Antibody substitutions against a Novosphingobium monooxygenase

The target was the antibiotic biosynthesis monooxygenase from Novosphingobium sp., or possibly one domain of it: MAEKENWGLLGRMVAKPGKRDELIAALQESSRDVPGKLVYLIQLEQDDPDAFWINEVWADKASYDACLTMPQVGRGMEAIQSLVAGMEHRTETVPLGDFD

The starting antibody Fv, numbered sequentially along its heavy (H:) and light (L:) chains, was: VH: QVQLQESGPGLVEPSGTLSLTCAVSGGPDFAFIIDTWVRQTPGTGLEWIGEIGFLNFPNYNPSLKSRVTISVDKSKNQFSLKLSSVIAADTAAYYCARGKLSNEAMEYWGQGTLVTVSS VL: DIQMTQSPSSLSASVGDRVSITCRASQNIRNYLNWYQQKPGKAPKLLINAANTLQSGVPSRVSGSGSGTDFTLTISSLQSEDFATYYCQQNKNNSSTFGQGTKVEIK

This is the structural model for those sequences.
Amino acid sequence: MAEKENWGLLGRMVAKPGKRDELIAALQESSRDVPGKLVYLIQLEQDDPDAFWINEVWADKASYDACLTMPQVGRGMEAIQSLVAGMEHRTETVPLGDFD
Amino acid sequence: QVQLQESGPGLVEPSGTLSLTCAVSGGPDFAFIIDTWVRQTPGTGLEWIGEIGFLNFPNYNPSLKSRVTISVDKSKNQFSLKLSSVIAADTAAYYCARGKLSNEAMEYWGQGTLVTVSS
Amino acid sequence: DIQMTQSPSSLSASVGDRVSITCRASQNIRNYLNWYQQKPGKAPKLLINAANTLQSGVPSRVSGSGSGTDFTLTISSLQSEDFATYYCQQNKNNSSTFGQGTKVEIK
Repeated sequence: MAEKENWGLLGRMVAKPGKRDELIAALQESSRDVPGKLVYLIQLEQDDPDAFWINEVWADKASYDACLTMPQVGRGMEAIQSLVAGMEHRTETVPLGDFD
Repeated sequence: QVQLQESGPGLVEPSGTLSLTCAVSGGPDFAFIIDTWVRQTPGTGLEWIGEIGFLNFPNYNPSLKSRVTISVDKSKNQFSLKLSSVIAADTAAYYCARGKLSNEAMEYWGQGTLVTVSS
Repeated sequence: DIQMTQSPSSLSASVGDRVSITCRASQNIRNYLNWYQQKPGKAPKLLINAANTLQSGVPSRVSGSGSGTDFTLTISSLQSEDFATYYCQQNKNNSSTFGQGTKVEIK
């Protein structure tokens, strides 16, 4: 019997100057209704107006991998890439807690 | 079928810059790819140099990161390696590879190219 | 930095033998472990990803097992085409490392 463990992903994104809100909107649209995504938490940095953190929790790694094949995720990625200035600290995590 | 081919000078002078390009052709497009450089010597086996993938942000082997740059030319479906300040120990066969972000494995490989750092 | 240690460094076996190659990670890498085969003069070939997922075209006599820190590649009935060097590779997080390799020689 395979035991399923939640899988997490944490990272910091820096938008191009003045583009943080637009980048966040694009990310939220491309990730709408993705199966297996349990948490999609965006936290804005208080001191850098272009930076924010994304903390994701997934049902398992396989659910994350499957989302990468969804057409809506692919369609949004070119627009997202045009708004990003940097991405830092991308780290796979083991989420603890109850995420239903 | 996806095909990868390395190209670049096979001989580099000490202190110079090793510069290679990988051209990718054929096969279905993947929405999310990872492009990788690996090197190998008879004595040291395979060594991961670095990759470039999600949103074109690279990751490098910590032992090499001060000297390595990997970049992408999306219009030509090519990615490149530059390794600066080369020494004799950088003599190796250099491979490029492509995989999917989903499994992060190197599914497709070039044939490899030998680069010699002359002494 | 995650170090990968393979054992043995080499082995000799006959056609039909069951052989096993182990790979140990210096820290927990869950199932983020791939296996490659490399024949002389050729690029490596991916055999297994995610510890136990067999790639298309790889014969069923090849299998992978393990999780966490200890992983095994098994060839249940060695064939002459299995003479090669085998490498494990961890791909957890933002970095990757290979094991030092295991050379399989046919007696």

All structures and binding effects described here were predicted by computer, and none was measured.

Trial 1 combined H:p.Leu101Phe and H:p.Ser102Ala in CDR-H3. H:Leu101 had rested on the target's helical Leu68, while H:Ser102 lay against Asp65 and made a backbone hydrogen bond to Lys61. The pair scored about level with the baseline, the best design so far, and was not kept. Phenylalanine additionally reached the target's Arg90, and alanine preserved the serine's contacts, suggesting that the hydroxyl mattered little.

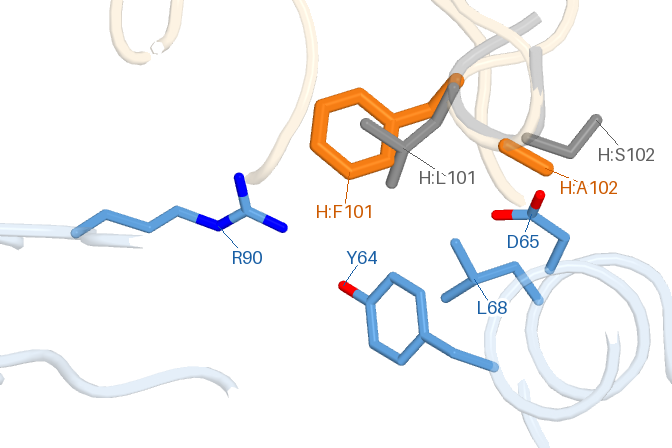
H:p.Leu101Phe and H:p.Ser102Ala beside target Tyr64, Asp65, Leu68 and Arg90, with old side chains gray, new ones orange and target residues blue. These views use one predicted model apiece and draw its polar contacts as dashes; the text goes by what most predictions agree on, which may be fewer bonds.

Trial 2 paired H:p.Phe32Ile in CDR-H1 with H:p.Phe54Met in CDR-H2. H:Phe32 had covered the target's helical Leu68, Val73 and Met77, and H:Phe54 had touched Met87 on a strand. Predicted affinity was essentially unchanged, so the baseline stayed. Isoleucine retained only Leu68 but added a backbone hydrogen bond to it, methionine settled on Met77, and H:Leu55 picked up the target's Ile80 and Met87. The hydrophobic contacts seemed to have been redistributed without net gain.

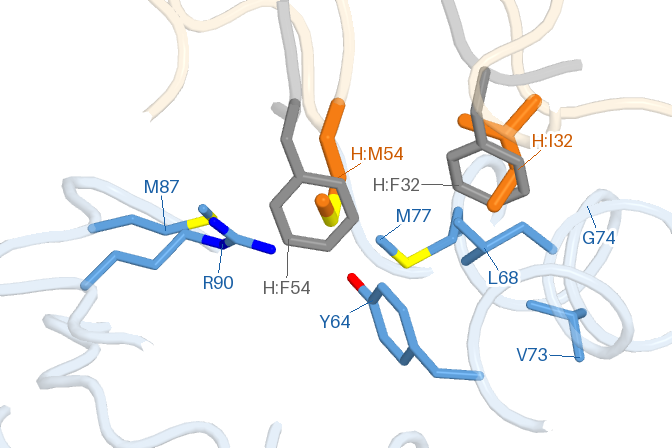
H:p.Phe32Ile and H:p.Phe54Met near target Leu68, Val73, Met77 and Met87.

Trial 3 made L:p.Tyr32Gly in CDR-L1, removing a side chain that had hydrogen-bonded to the target's Trp7 and Glu92. The change was computed to be roughly neutral and was set aside. Glycine made no lasting contact, so the tyrosine's bonds probably contributed little in this design.

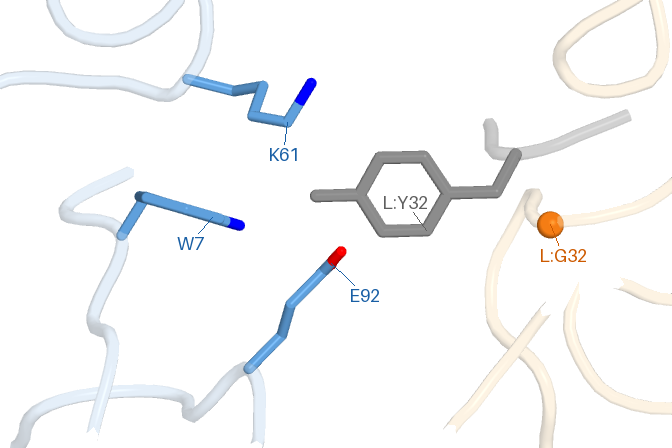
L:p.Tyr32Gly with target Trp7, Lys61 and Glu92.

Trial 4 introduced L:p.Arg30Ser, also in CDR-L1, where the arginine had formed a salt bridge with the target's Glu5. The variant came out behind in the prediction. It could not be placed reliably on the target, plausibly because a short, neutral serine could not replace the charge pairing.

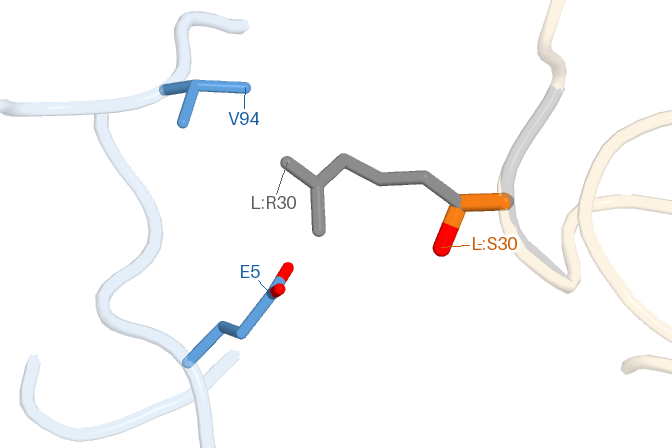
L:p.Arg30Ser, laid onto the earlier design's pose, with target Glu5 and Val94.

Trial 5 tested H:p.Phe32Tyr, adding a hydroxyl to the ring that sat on the target's Leu68, Val73 and Met77. This was predicted to destabilize the complex. No dependable binding geometry emerged, but burying a hydroxyl among nonpolar side chains would be a likely cost.

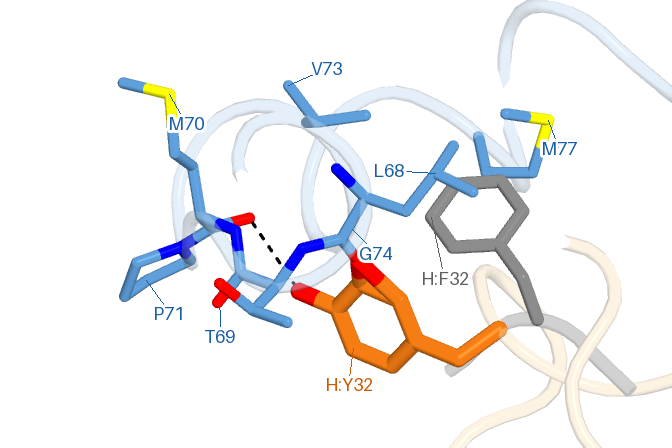
H:p.Phe32Tyr among target Leu68, Val73, Gly74 and Met77.

Trial 6 joined H:p.Phe32Tyr to H:p.Leu55Phe in CDR-H2. The original H:Phe32 lay on the same helical patch, and H:Leu55 on the target's Met77 and Gln81. Together the substitutions scored below the baseline, and the pose was again uncertain. Tyrosine had been unfavorable alone, so this said little about H:Phe55.

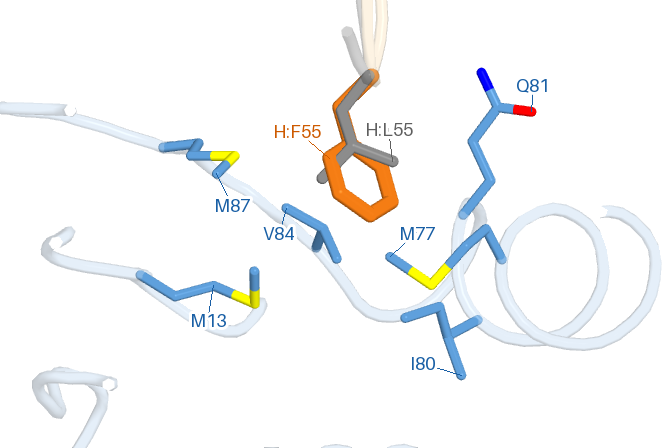
H:p.Leu55Phe with target Met13, Met77, Ile80, Gln81, Val84 and Met87.

Trial 7 coupled H:p.Phe32Gln with L:p.Asn93Asp in CDR-L3. H:Phe32 had its nonpolar partners around Leu68, whereas L:Asn93 had only grazed the target's Thr91 and Glu92. The combination was expected to reduce affinity, and its placement was unresolved. Either a polar amide on the hydrophobic patch or a negative charge near Glu92 could have been responsible.

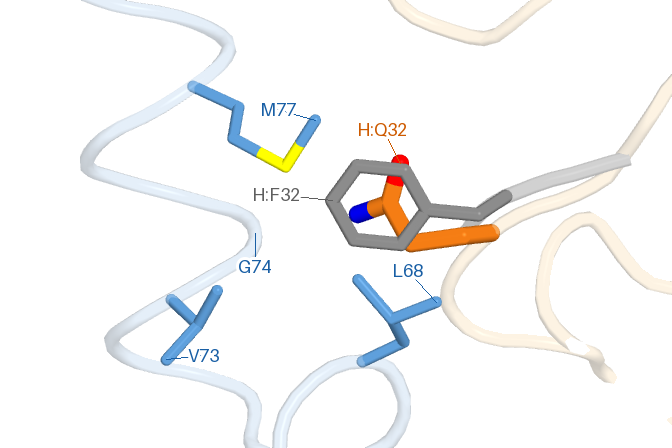
H:p.Phe32Gln facing target Leu68, Val73, Gly74 and Met77.

Trial 8 combined H:p.Leu55Phe with H:p.Glu104Asp in CDR-H3. H:Leu55 had touched the target's Met77 and Gln81, and H:Glu104 had sat near the similarly charged Glu92. This pair came out ahead in the prediction and became the baseline. H:Phe55 kept the leucine's partners and extended to Met13, Ile80, Val84 and Met87, while H:Phe54 left Met87. The shorter aspartate made no persistent contact. Better filling of the hydrophobic site between helix and strands may have helped, as may weaker repulsion, but the two were not separated.

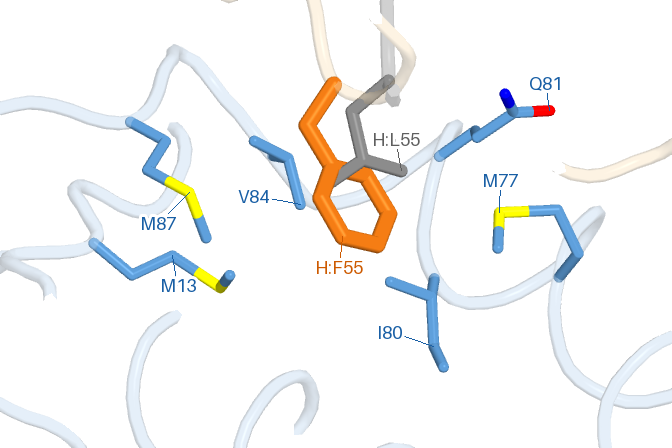
H:p.Leu55Phe surrounded by target Met13, Met77, Ile80, Gln81, Val84 and Met87.

Trial 9 made H:p.Phe57Asn in CDR-H2, whose ring by then lay along the target's Met87, Glu88 and Arg90. The substitution was predicted to stabilize the complex and was carried forward. Asparagine touched only Met87, but its neighbors gained hydrogen bonds: H:Phe55 paired backbone to backbone with Met87, and H:Asn56 bonded to the backbone of Ala85. The contact with the target's Gln81 passed from H:Phe55 to H:Phe54. The smaller residue probably let the loop settle against the strand.

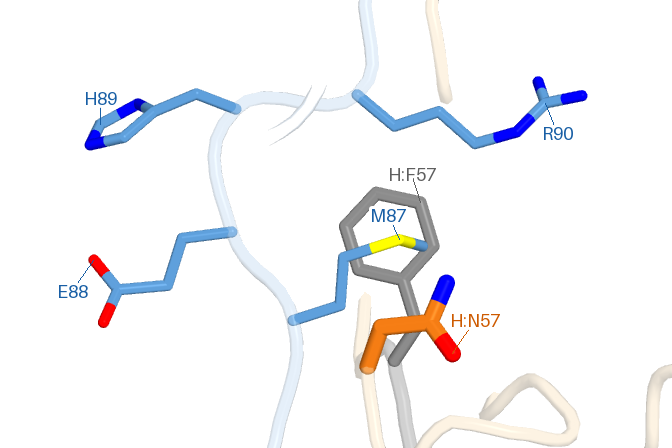
H:p.Phe57Asn alongside target Met87, Glu88, His89 and Arg90.

Trial 10 brought together H:p.Ala31Pro in CDR-H1 and H:p.Leu101Glu. H:Ala31 had touched the target's Met77, and H:Leu101 its Leu68. The result was computed to be favorable, and both joined the baseline. Proline rested on Gly74. Glutamate stayed on Leu68 while adding a hydrogen bond to Tyr64 and a salt bridge to Arg90. Its carboxylate appeared to suit polar partners that leucine could not satisfy, although proline might also have helped by stiffening its loop.

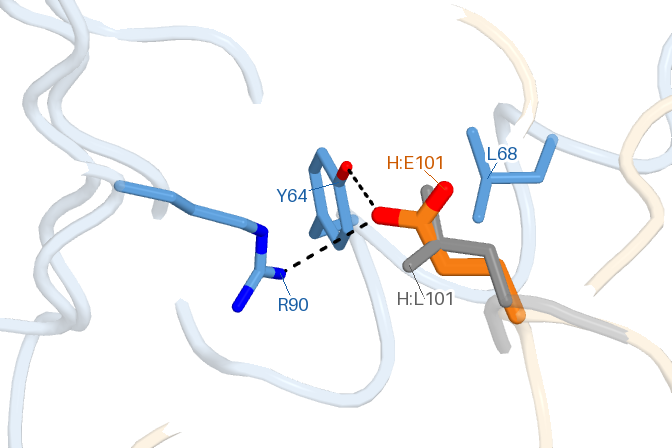
H:p.Leu101Glu with target Tyr64, Leu68 and Arg90.

Trial 11 introduced H:p.Phe30Asp at a CDR-H1 position with no consistent target contact. It scored above the baseline and was adopted. Aspartate also stayed clear of the target, and H:Phe54 and the framework residue H:Lys74 lost their packing against the target's Gln81. The contacts did not explain the gain.

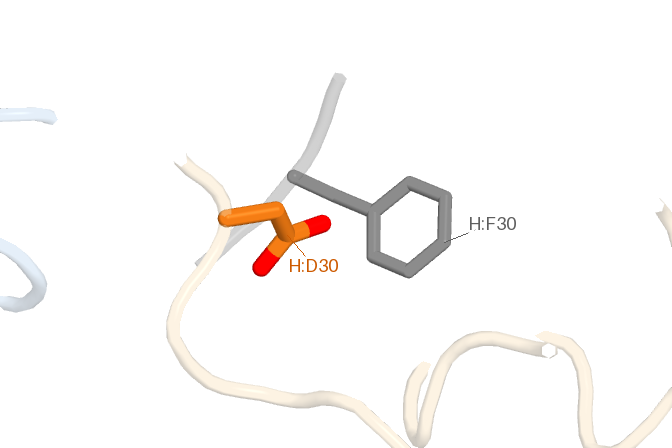
H:p.Phe30Asp, with no target residue close enough to be drawn.

Trial 12 paired H:p.Ser102Gln with L:p.Thr53Asn in CDR-L2. H:Ser102 had lain against the target's Asp65, while L:Thr53 had no regular partner. The pair was predicted to destabilize the complex severely and gave no trustworthy pose. A longer side chain might have crowded the helix at Asp65, but the light-chain substitution could not be excluded as the cause.

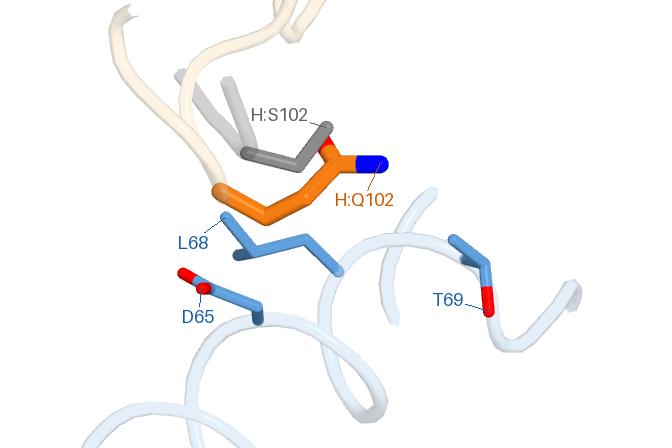
H:p.Ser102Gln near target Asp65, Leu68 and Thr69.

Trial 13 applied the reversion H:p.Asn57Phe, replacing the asparagine that touched the target's Met87. It came out far behind in the prediction. The ring contacted Met87 and Glu88, but H:Asn56 lost its bond to the Ala85 backbone and H:Glu101 no longer packed against Tyr64. This supported the idea that bulk here kept CDR-H2 from seating on the strand.

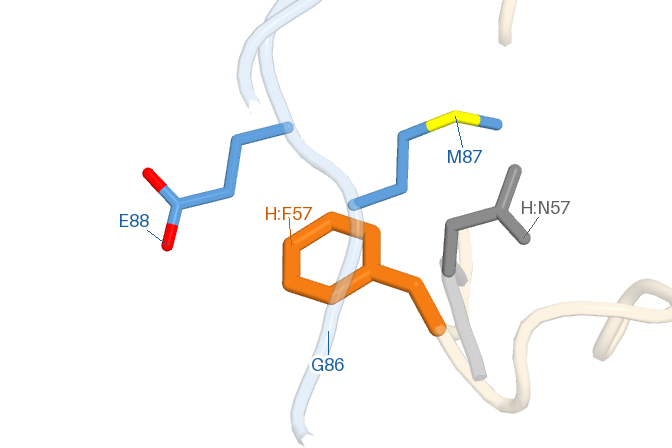
H:p.Asn57Phe beside target Gly86, Met87 and Glu88.

Trial 14 combined H:p.Phe55Leu with L:p.Tyr32Leu. H:Phe55 had nestled among the target's Met13, Met77, Ile80, Val84 and Met87, with a backbone bond to Met87, and L:Tyr32 had hydrogen-bonded to Glu92. The pair was expected to reduce affinity sharply, and no reliable arrangement was found. Underfilling the hydrophobic site seemed the likelier cause, since removing the tyrosine had been tolerated earlier, though that was with glycine and on a different baseline.

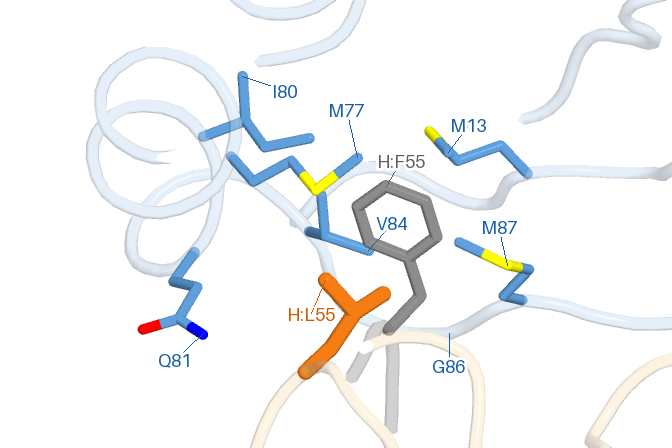
H:p.Phe55Leu with target Met13, Met77, Ile80, Val84 and Met87.

Trial 15 put H:p.Asn57Phe together with H:p.Ser102Gln, at positions that had touched the target's Met87 and Asp65, respectively. The variant scored far below the baseline. Phenylalanine spread from Val84 through Met87 and glutamine reached Asp65 and Leu68, yet the hydrogen bonds from H:Phe54 to Gln81 and from H:Asn56 to Ala85 disappeared. The reversion alone had been very unfavorable, so glutamine's share remained unclear.

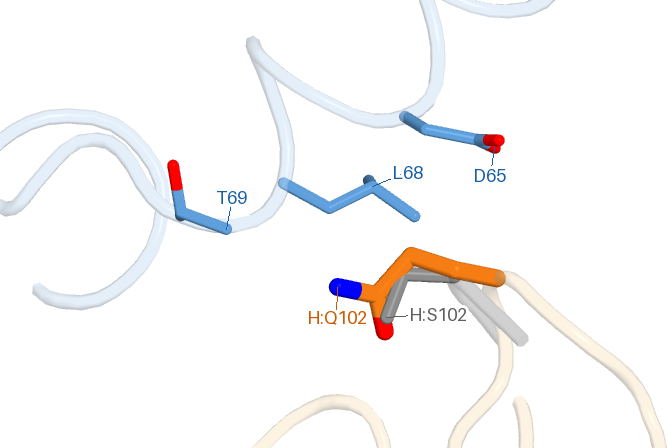
H:p.Ser102Gln against target Asp65, Leu68 and Thr69.

The best design was the one from trial 11, carrying H:p.Phe30Asp, H:p.Ala31Pro, H:p.Leu55Phe, H:p.Phe57Asn, H:p.Leu101Glu and H:p.Glu104Asp. It came out far ahead of the start in the prediction, with a confidently modelled interface and this sequence: VH: QVQLQESGPGLVEPSGTLSLTCAVSGGPDDPFIIDTWVRQTPGTGLEWIGEIGFFNNPNYNPSLKSRVTISVDKSKNQFSLKLSSVIAADTAAYYCARGKESNDAMEYWGQGTLVTVSS VL: DIQMTQSPSSLSASVGDRVSITCRASQNIRNYLNWYQQKPGKAPKLLINAANTLQSGVPSRVSGSGSGTDFTLTISSLQSEDFATYYCQQNKNNSSTFGQGTKVEIK

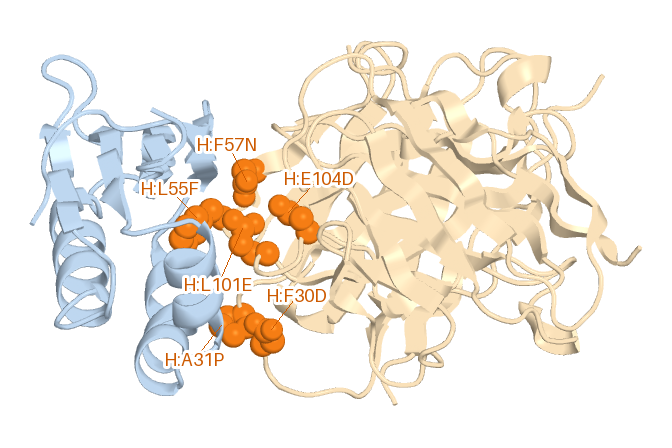
The final complex, with the target pale blue, the binder pale orange and side chains differing from the start as orange spheres.

Overall, the predictions favored hydrophobic anchors flanked by well-placed polar groups. The anchors were H:Phe32 on the target's Leu68, Val73, Gly74 and Met77, and H:Phe55 among Met13, Met77, Ile80, Val84 and Met87. A small asparagine was preferred at H:57, apparently allowing CDR-H2 to hydrogen-bond to the strand backbone. The favored design also placed H:Glu101 by the target's Tyr64 and Arg90, though glutamate was only tested together with H:Pro31, and it had aspartate at H:30 for reasons the contacts left open.

The predictions argued against tyrosine at H:32, phenylalanine at H:57 and serine in place of L:Arg30. Glutamine at H:32 or H:102 and a return to leucine at H:55 were also suspect, though tested only in pairs. H:Asp104 still lay near the target's Glu92 in the final model, so the predictions did not establish that shortening this acid had removed the repulsion.